# Designing a minibinder against S-adenosylmethionine decarboxylase proenzyme

The target is S-adenosylmethionine decarboxylase proenzyme from *Magnetovibrio blakemorei*.

Target sequence: MEDATTPQAEPQTLYPVIDNTKDYFIERDGVRYAGNHVLVEVWDAIHLDNPTIIEAALCQGARDAGATILHSHFHHFSPYSGVSGVVVLAESHISIHTWPEKAYAAIDIFMCGDCDPHDALPSIKKALQPKSMDVSAHKRGVIK

Starting binder: MSYRVRLDFNDNGDPTLDELKKALKEAKPEEAEKVILLFYLAGRASDPINEIIEEELKKLFSPEELERKAKIAKRLFELN

Co-folded model of the target and the binder:
């Protein structure tokens, strides 16, 4: 049965029809937003100079989170230096930058739709074996 | 809105109940369920904290979603 109480007013103007994509906003607890952005600090980690291991870990993390991989690229600054990389998803992205000499990496996981960025964490933890992780999360694109 | 959680792992790579308790004591009320989820995803299925974690996760996720998250955690920790 349709609720006779109309939700909040929708836009009264006509906007161009947009191609079918996975770009609708999330609505939860009365808040609309574009996606969840998870930032991860990995400390005392290993394999931070190995782009092959890093790429495999992030791609598996994306699949675990239910995301669709479109493209990835990982730049190795030199054979014993860090890696800067990105996995482009239909649902947004995962990126990383590593400092092997500090045993540290900065990772960000941004996902819209029904994907949960937290589901990428087990693959990352297994591959990089940090002694600690700092995890923070942000709603992005909040509208009222 | 944002939250932040720290996970510390022992020499075997597993969180402990003491670490979970510390994280929950430091967490704001709105952070507690995320602490529980993160420890679940980081921990091993045989860890004694799973009983506590499973009760809280049942409040947040459907049985199907919980099974999917458990499979992710189990598979990754059982490889090699």

All structures and binding effects here are computed, and only experiments could confirm them.

## The paired strand and the helices beside it

Round 1, V5D+L7R+L79V, is predicted to weaken binding sharply. In the parent (the best design so far), binder Val5 and Leu7 form backbone hydrogen bonds with target Val135 and Met133, pairing strand with strand, while binder Leu79 touches target Lys126. The variant has no reliable binding mode. Charges beside this hydrophobic stretch may be costly, though the effects cannot be separated.

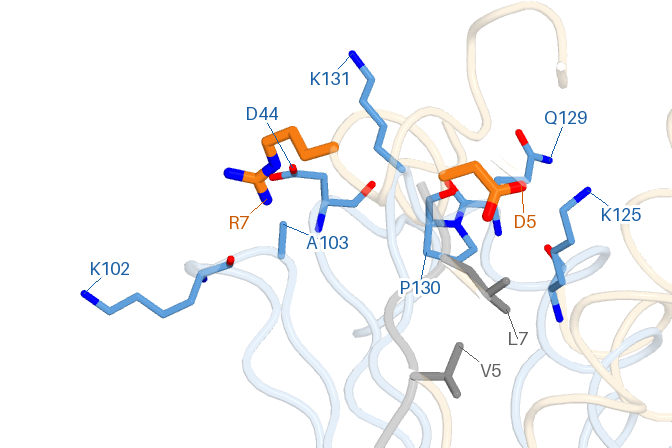
L7R and V5D overlaid on the parent's pose near target Lys125, Pro130 and Lys131, with old side chains gray, new ones orange and target residues blue. Throughout, dashed lines are the polar contacts of just the one model drawn; the description keeps to bonds found in a majority of the models.

Round 2, L38A+L79A, scores below the parent. Leu38, on binder helix 2, normally rests against target His118 and Val135. The variant cannot be placed with confidence, but alanine probably leaves that space underfilled.

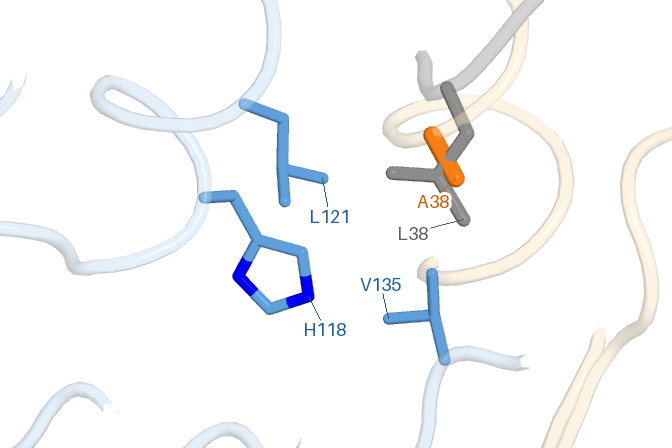
L38A with target His118, Leu121 and Val135.

In round 3, A32K+L76A leaves predicted binding about unchanged, so the parent stays. Binder position 32 makes no lasting target contact as either residue. On binder helix 4, Leu76 lies against target Pro122, Ser123 and Lys126, whereas alanine reaches only Pro122. The extra reach appears dispensable.

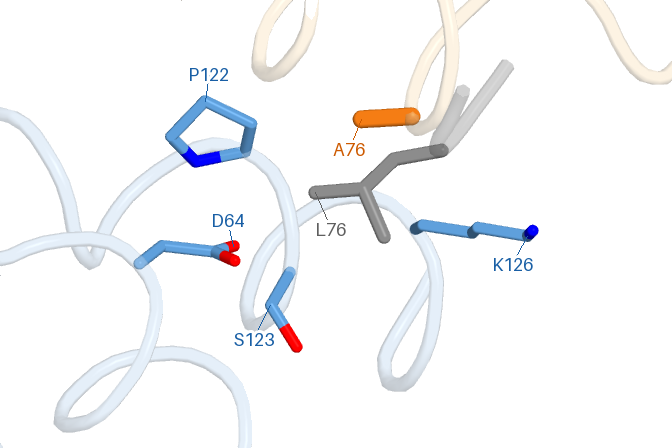
L76A with target Asp64, Pro122, Ser123 and Lys126.

Round 4, R4V+K34S, gives a poorer predicted binder. Binder Arg4 forms a salt bridge with target Asp134 and touches Ser136; valine merely touches Asp134. Binder Ser34 keeps lysine's contact with target His118 and adds a hydrogen bond to it, and binder Arg6 gains one to target Ser132. However, binder Tyr3 loses its hydrogen bonds to target His118 and the Ala137 backbone. The losses along the strand seem to outweigh the gains.

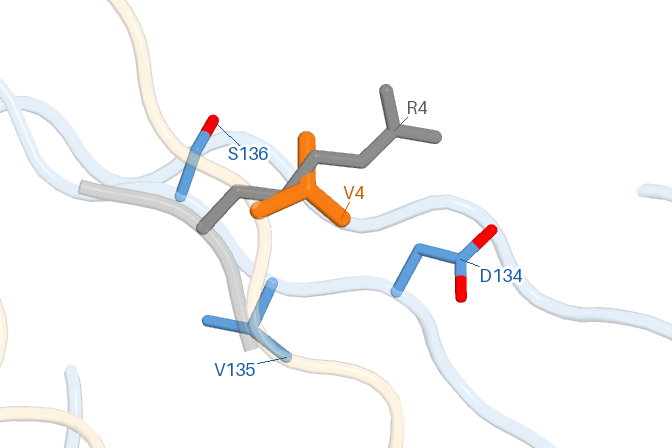
R4V with target Asp134, Val135 and Ser136.

## The strand, its loops and helix 4

Round 5, M1Q+K69L+L76I, is predicted to weaken binding. Binder Met1 only grazes the target, but binder Lys69 forms salt bridges with target Asp116 and Asp119, which leucine cannot make. Isoleucine at binder position 76 also brings a β-branch, less suited to a helix. Either could matter, and the modelled complex is too uncertain to say which.

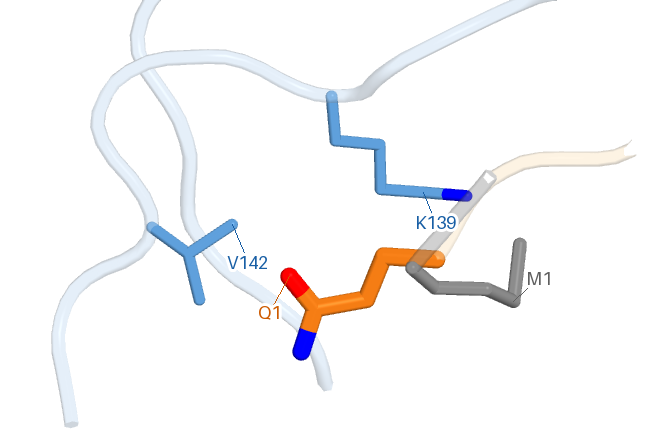
M1Q with target Lys139 and Val142.

Round 6, L7S+F9M+L79Y, scores far below the parent and yields no dependable pose. Binder Phe9 normally spreads across target Lys125 and the stretch from Pro130 to Met133, with a backbone hydrogen bond to Lys131. Flexible methionine lacks its flat ring, and serine removes hydrophobic bulk from binder position 7. Together they may loosen this end of the strand.

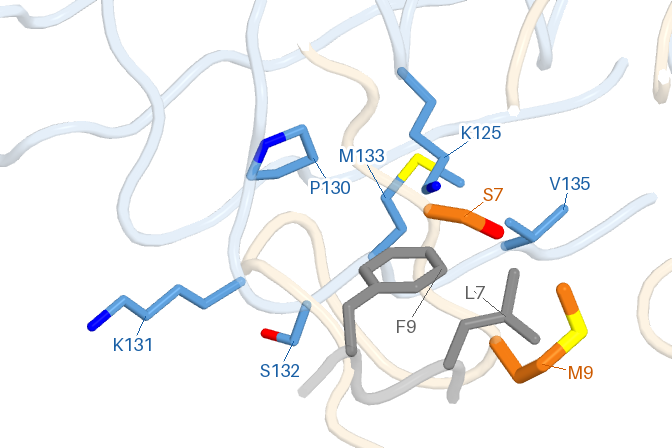
F9M and L7S overlaid on the parent's pose, with target Lys125, Pro130 to Met133, and Val135.

Round 7, V5E+L76I, gives a much poorer predicted binder, again with an unresolved binding mode. Both acids tried at binder position 5 accompany large losses. Although valine's hydrogen bonding to target Val135 uses only backbone, its side chain favors a strand and may help hold that backbone in place. L76I could also contribute.

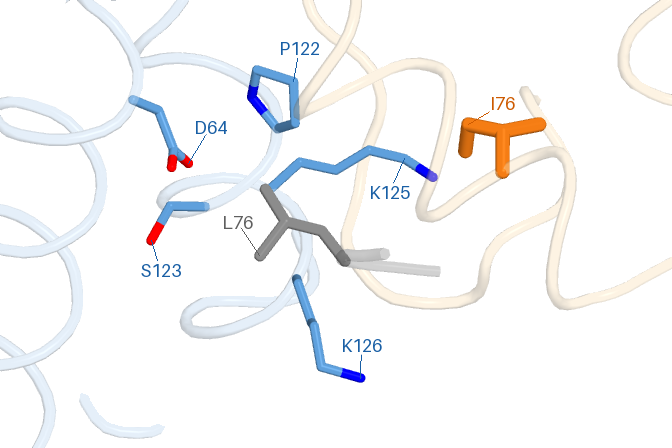
L76I overlaid on the parent's pose, with target Pro122, Ser123, Lys125 and Lys126.

In round 8, L7Y+D8V+L79F is predicted to weaken binding greatly, and the variant's contacts are uncertain. Binder Asp8 only brushes target Lys131 and Ser132, whereas Leu7 pairs directly with target Met133. Arginine, serine and tyrosine at position 7 all accompany steep losses, suggesting a need for a medium-sized aliphatic residue, though none is tested alone.

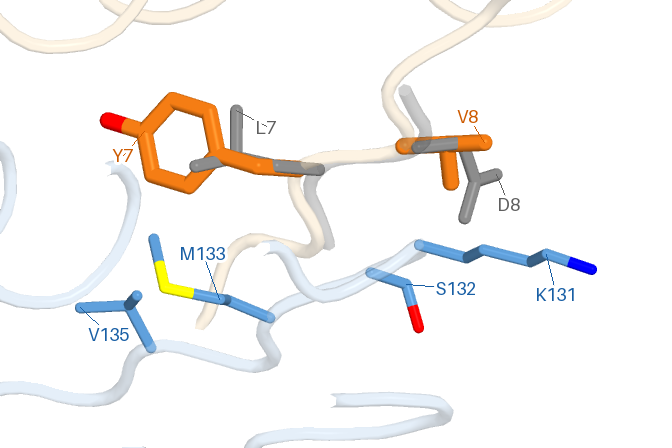
L7Y and D8V with target Lys131, Ser132, Met133 and Val135.

## Charge pairs and the surface around target His118

Round 9, L37M+K69R, scores about level with the parent and is not retained. Binder Met37 gives up leucine's contact with target His118, while binder Arg69 preserves the salt bridges to target Asp116 and Asp119. Either basic residue seems to suit this acidic patch, and the Leu37 contact looks optional.

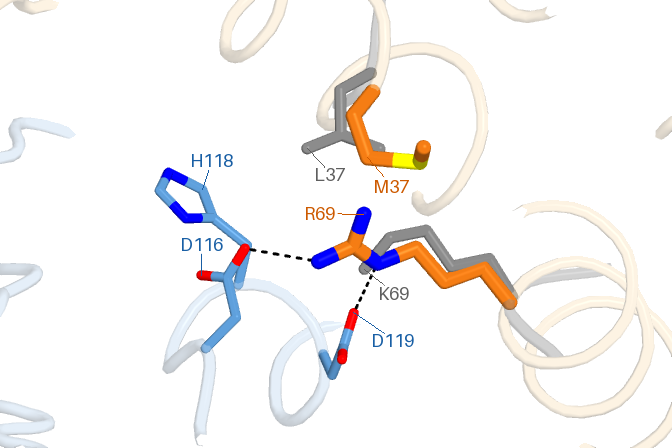
K69R and L37M with target Asp116, His118 and Asp119.

Round 10, R4W+R6L+L79Q, scores far below the parent, with no trustworthy pose. Binder Arg4 and Arg6 both form salt bridges with target Asp134, and neither replacement can do so. As in round 4, the result is consistent with a need for positive charge on this face of the strand.

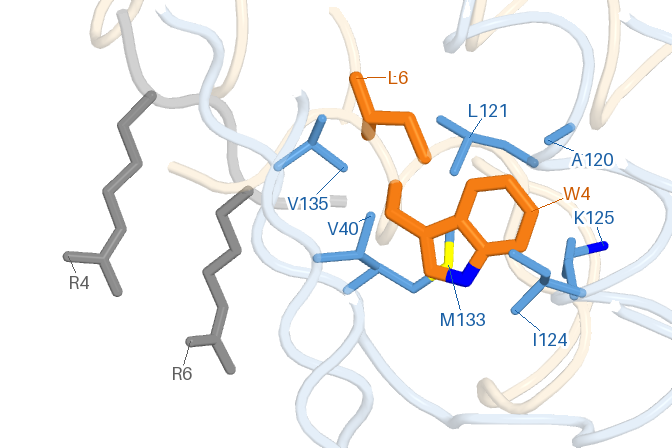
R4W and R6L overlaid on the parent's pose, with target Leu121, Lys125, Met133 and Val135.

Round 11, L41F+R75Y+L79F, produces a poorer predicted binder whose placement is unclear. Binder Leu41 fits against target His118 and Pro122, where phenylalanine may be too bulky. Tyrosine at binder position 75 also cannot replace arginine's salt bridge with target Asp64.

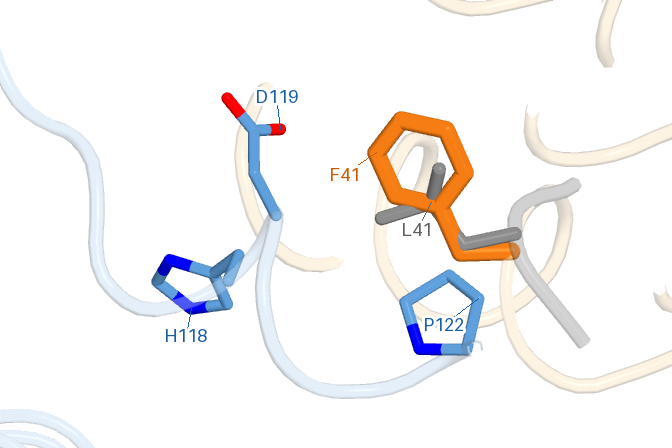
L41F with target His118, Asp119 and Pro122.

In round 12, L38A+I72L is predicted to weaken binding and leaves the pose in doubt. Binder Ile72 sits against target Asp64, Asp119 and Pro122, and leucine offers similar volume in a different shape. Since L38A also accompanies the loss in round 2, reduced packing on target Val135 and His118 is a plausible shared cause.

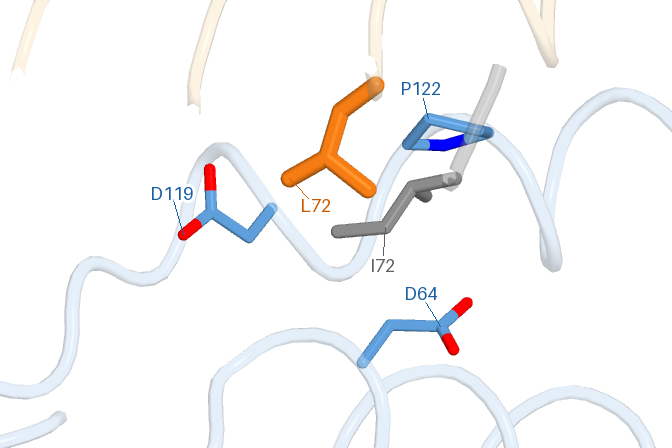
I72L with target Asp64, Asp119 and Pro122.

Round 13, L37P+L38R, scores far below the parent, and no convincing complex emerges. Both binder leucines normally touch target His118. Proline probably distorts helix 2, which methionine in round 9 would not, while arginine puts a charge where Leu38 meets hydrophobic target Val135.

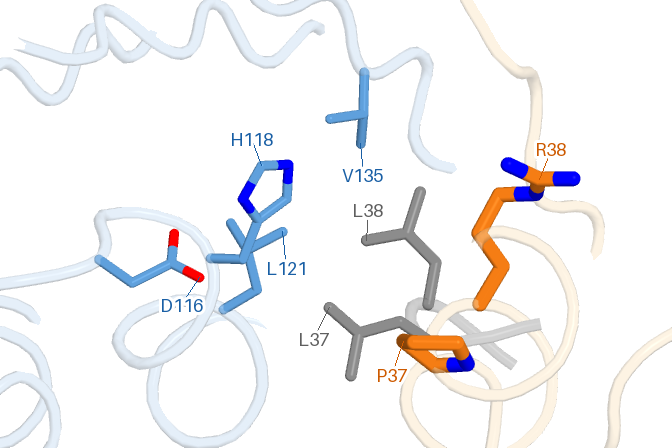
L38R and L37P with target Asp116, His118, Leu121 and Val135.

Round 14, L7K+K34R, gives a much poorer predicted binder without a settled pose. Arginine conserves the charge of binder Lys34, which lies against target His118. Lysine at binder position 7 is the likelier culprit, since every replacement tried opposite target Met133 accompanies a large loss.

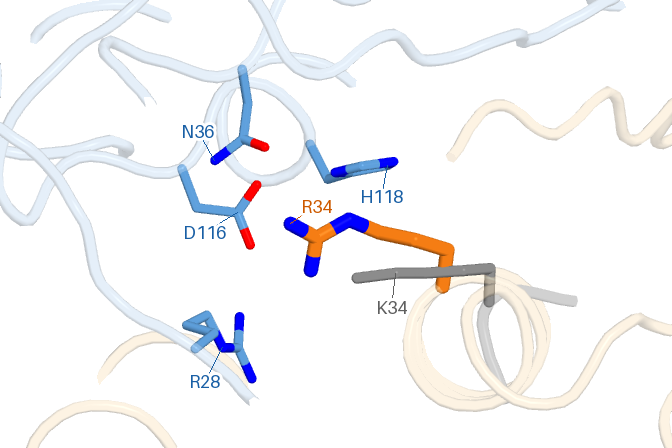
K34R with target Arg28, Asn36, Asp116 and His118.

## The binder's termini and nearby residues

Round 15, M1P+F61L+L79N, is predicted to strengthen binding greatly and becomes the parent. Where binder Met1 only skims the target, Pro1 packs against target His138. Binder Ser2 trades its His138 contact for packing and a backbone hydrogen bond with target Ala137, and binder Tyr3 now touches target Val135. Binder position 61 has no persistent target contact before or after. Asn79 only grazes target Lys126, and binder Leu76 loses its contact there.

Rigid proline may organize the start of the strand and extend the pairing, although no substitution is isolated. Leu79 is evidently not essential, which points to its partner substitutions in the earlier losses.

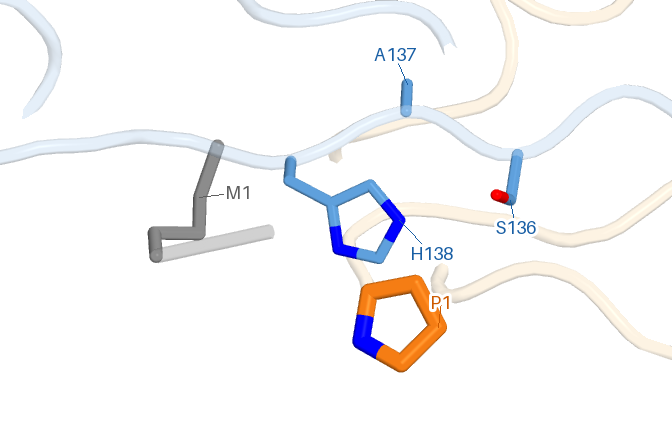
M1P with target Ser136, Ala137 and His138, the old binder overlaid on the new pose.

Round 16, S2D+A42V, scores above the new parent and replaces it. Binder Asp2 keeps the pairing with target Ala137, touches His138 and turns serine's hydrogen bond with Lys139 into a salt bridge. Binder Val42 keeps alanine's backbone hydrogen bond to target Lys125 and adds packing against Leu121. Binder Arg6 also gains packing on target Asp134. Charge pairing and hydrophobic filling could each contribute.

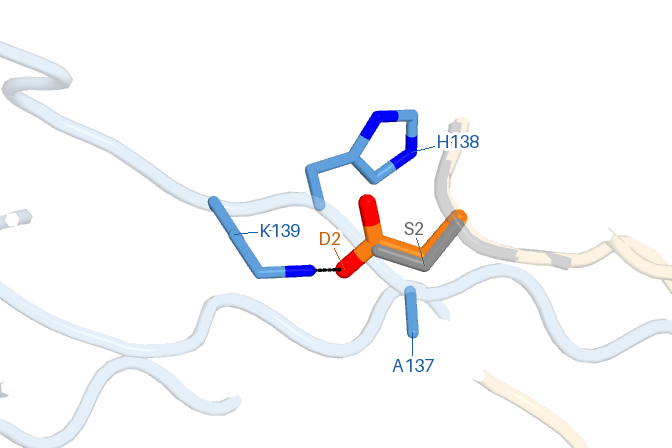
S2D with target Ala137, His138 and Lys139.

Round 17, A32Y+N80Q, makes little difference to predicted binding, and the parent stands. Neither binder position engages the target consistently before or after, which probably explains the tolerance.

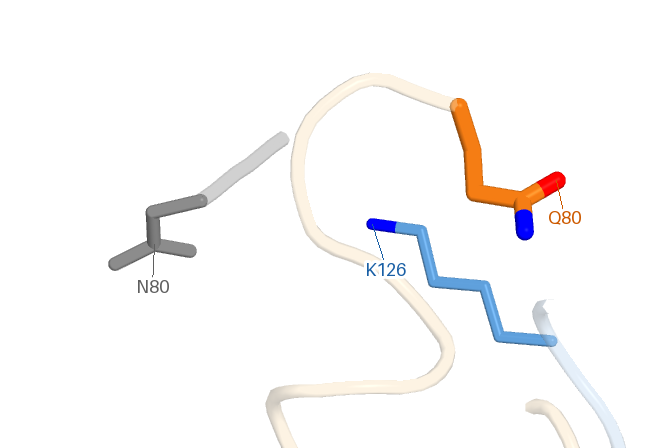
N80Q with target Lys126, the old binder overlaid on the new pose.

## What the target asks of a binder

The best design comes from round 16 and carries M1P+S2D+A42V+F61L+L79N. It is a far better predicted binder than the start, with a confidently modelled interface.

Final binder: PDYRVRLDFNDNGDPTLDELKKALKEAKPEEAEKVILLFYLVGRASDPINEIIEEELKKLLSPEELERKAKIAKRLFENN

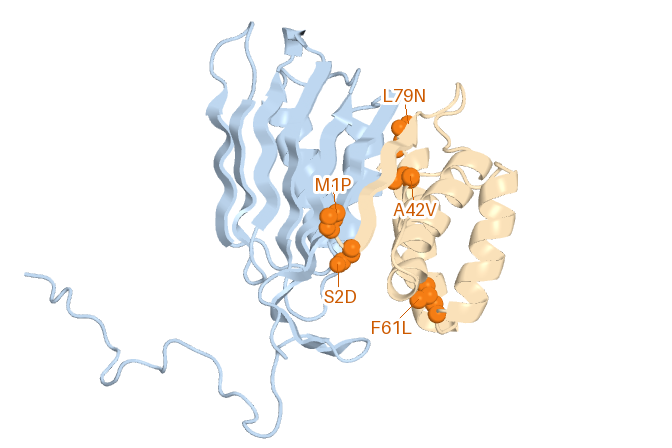
The final complex, with the target pale blue, the binder pale orange and side chains that differ from the start as orange spheres.

The predictions favor a binder strand paired along target Lys131 to Ala137, keeping aliphatic Val5 and Leu7 and aromatic Tyr3 and Phe9. At its start, they favor proline against target His138, followed by an acid facing Lys139. On helix 2, binder Leu38, Leu41 and Val42 supply moderately sized hydrophobic side chains for target Val135, His118, Pro122 and Leu121, while Ile72 covers Pro122 from helix 4.

The target's acids appear to want basic partners: binder Arg4 for Asp134, lysine or arginine at binder position 69 for Asp116 and Asp119, and binder Arg75 for Asp64. Binder positions 32, 37, 76, 79 and 80 accept at least some change.

Because substitutions are always combined, these preferences remain inferences. The predictions argue against charges at binder positions 5, 7 and 38, reduced bulk at 38, proline within helix 2, and the loss of basic residues facing the target's aspartates.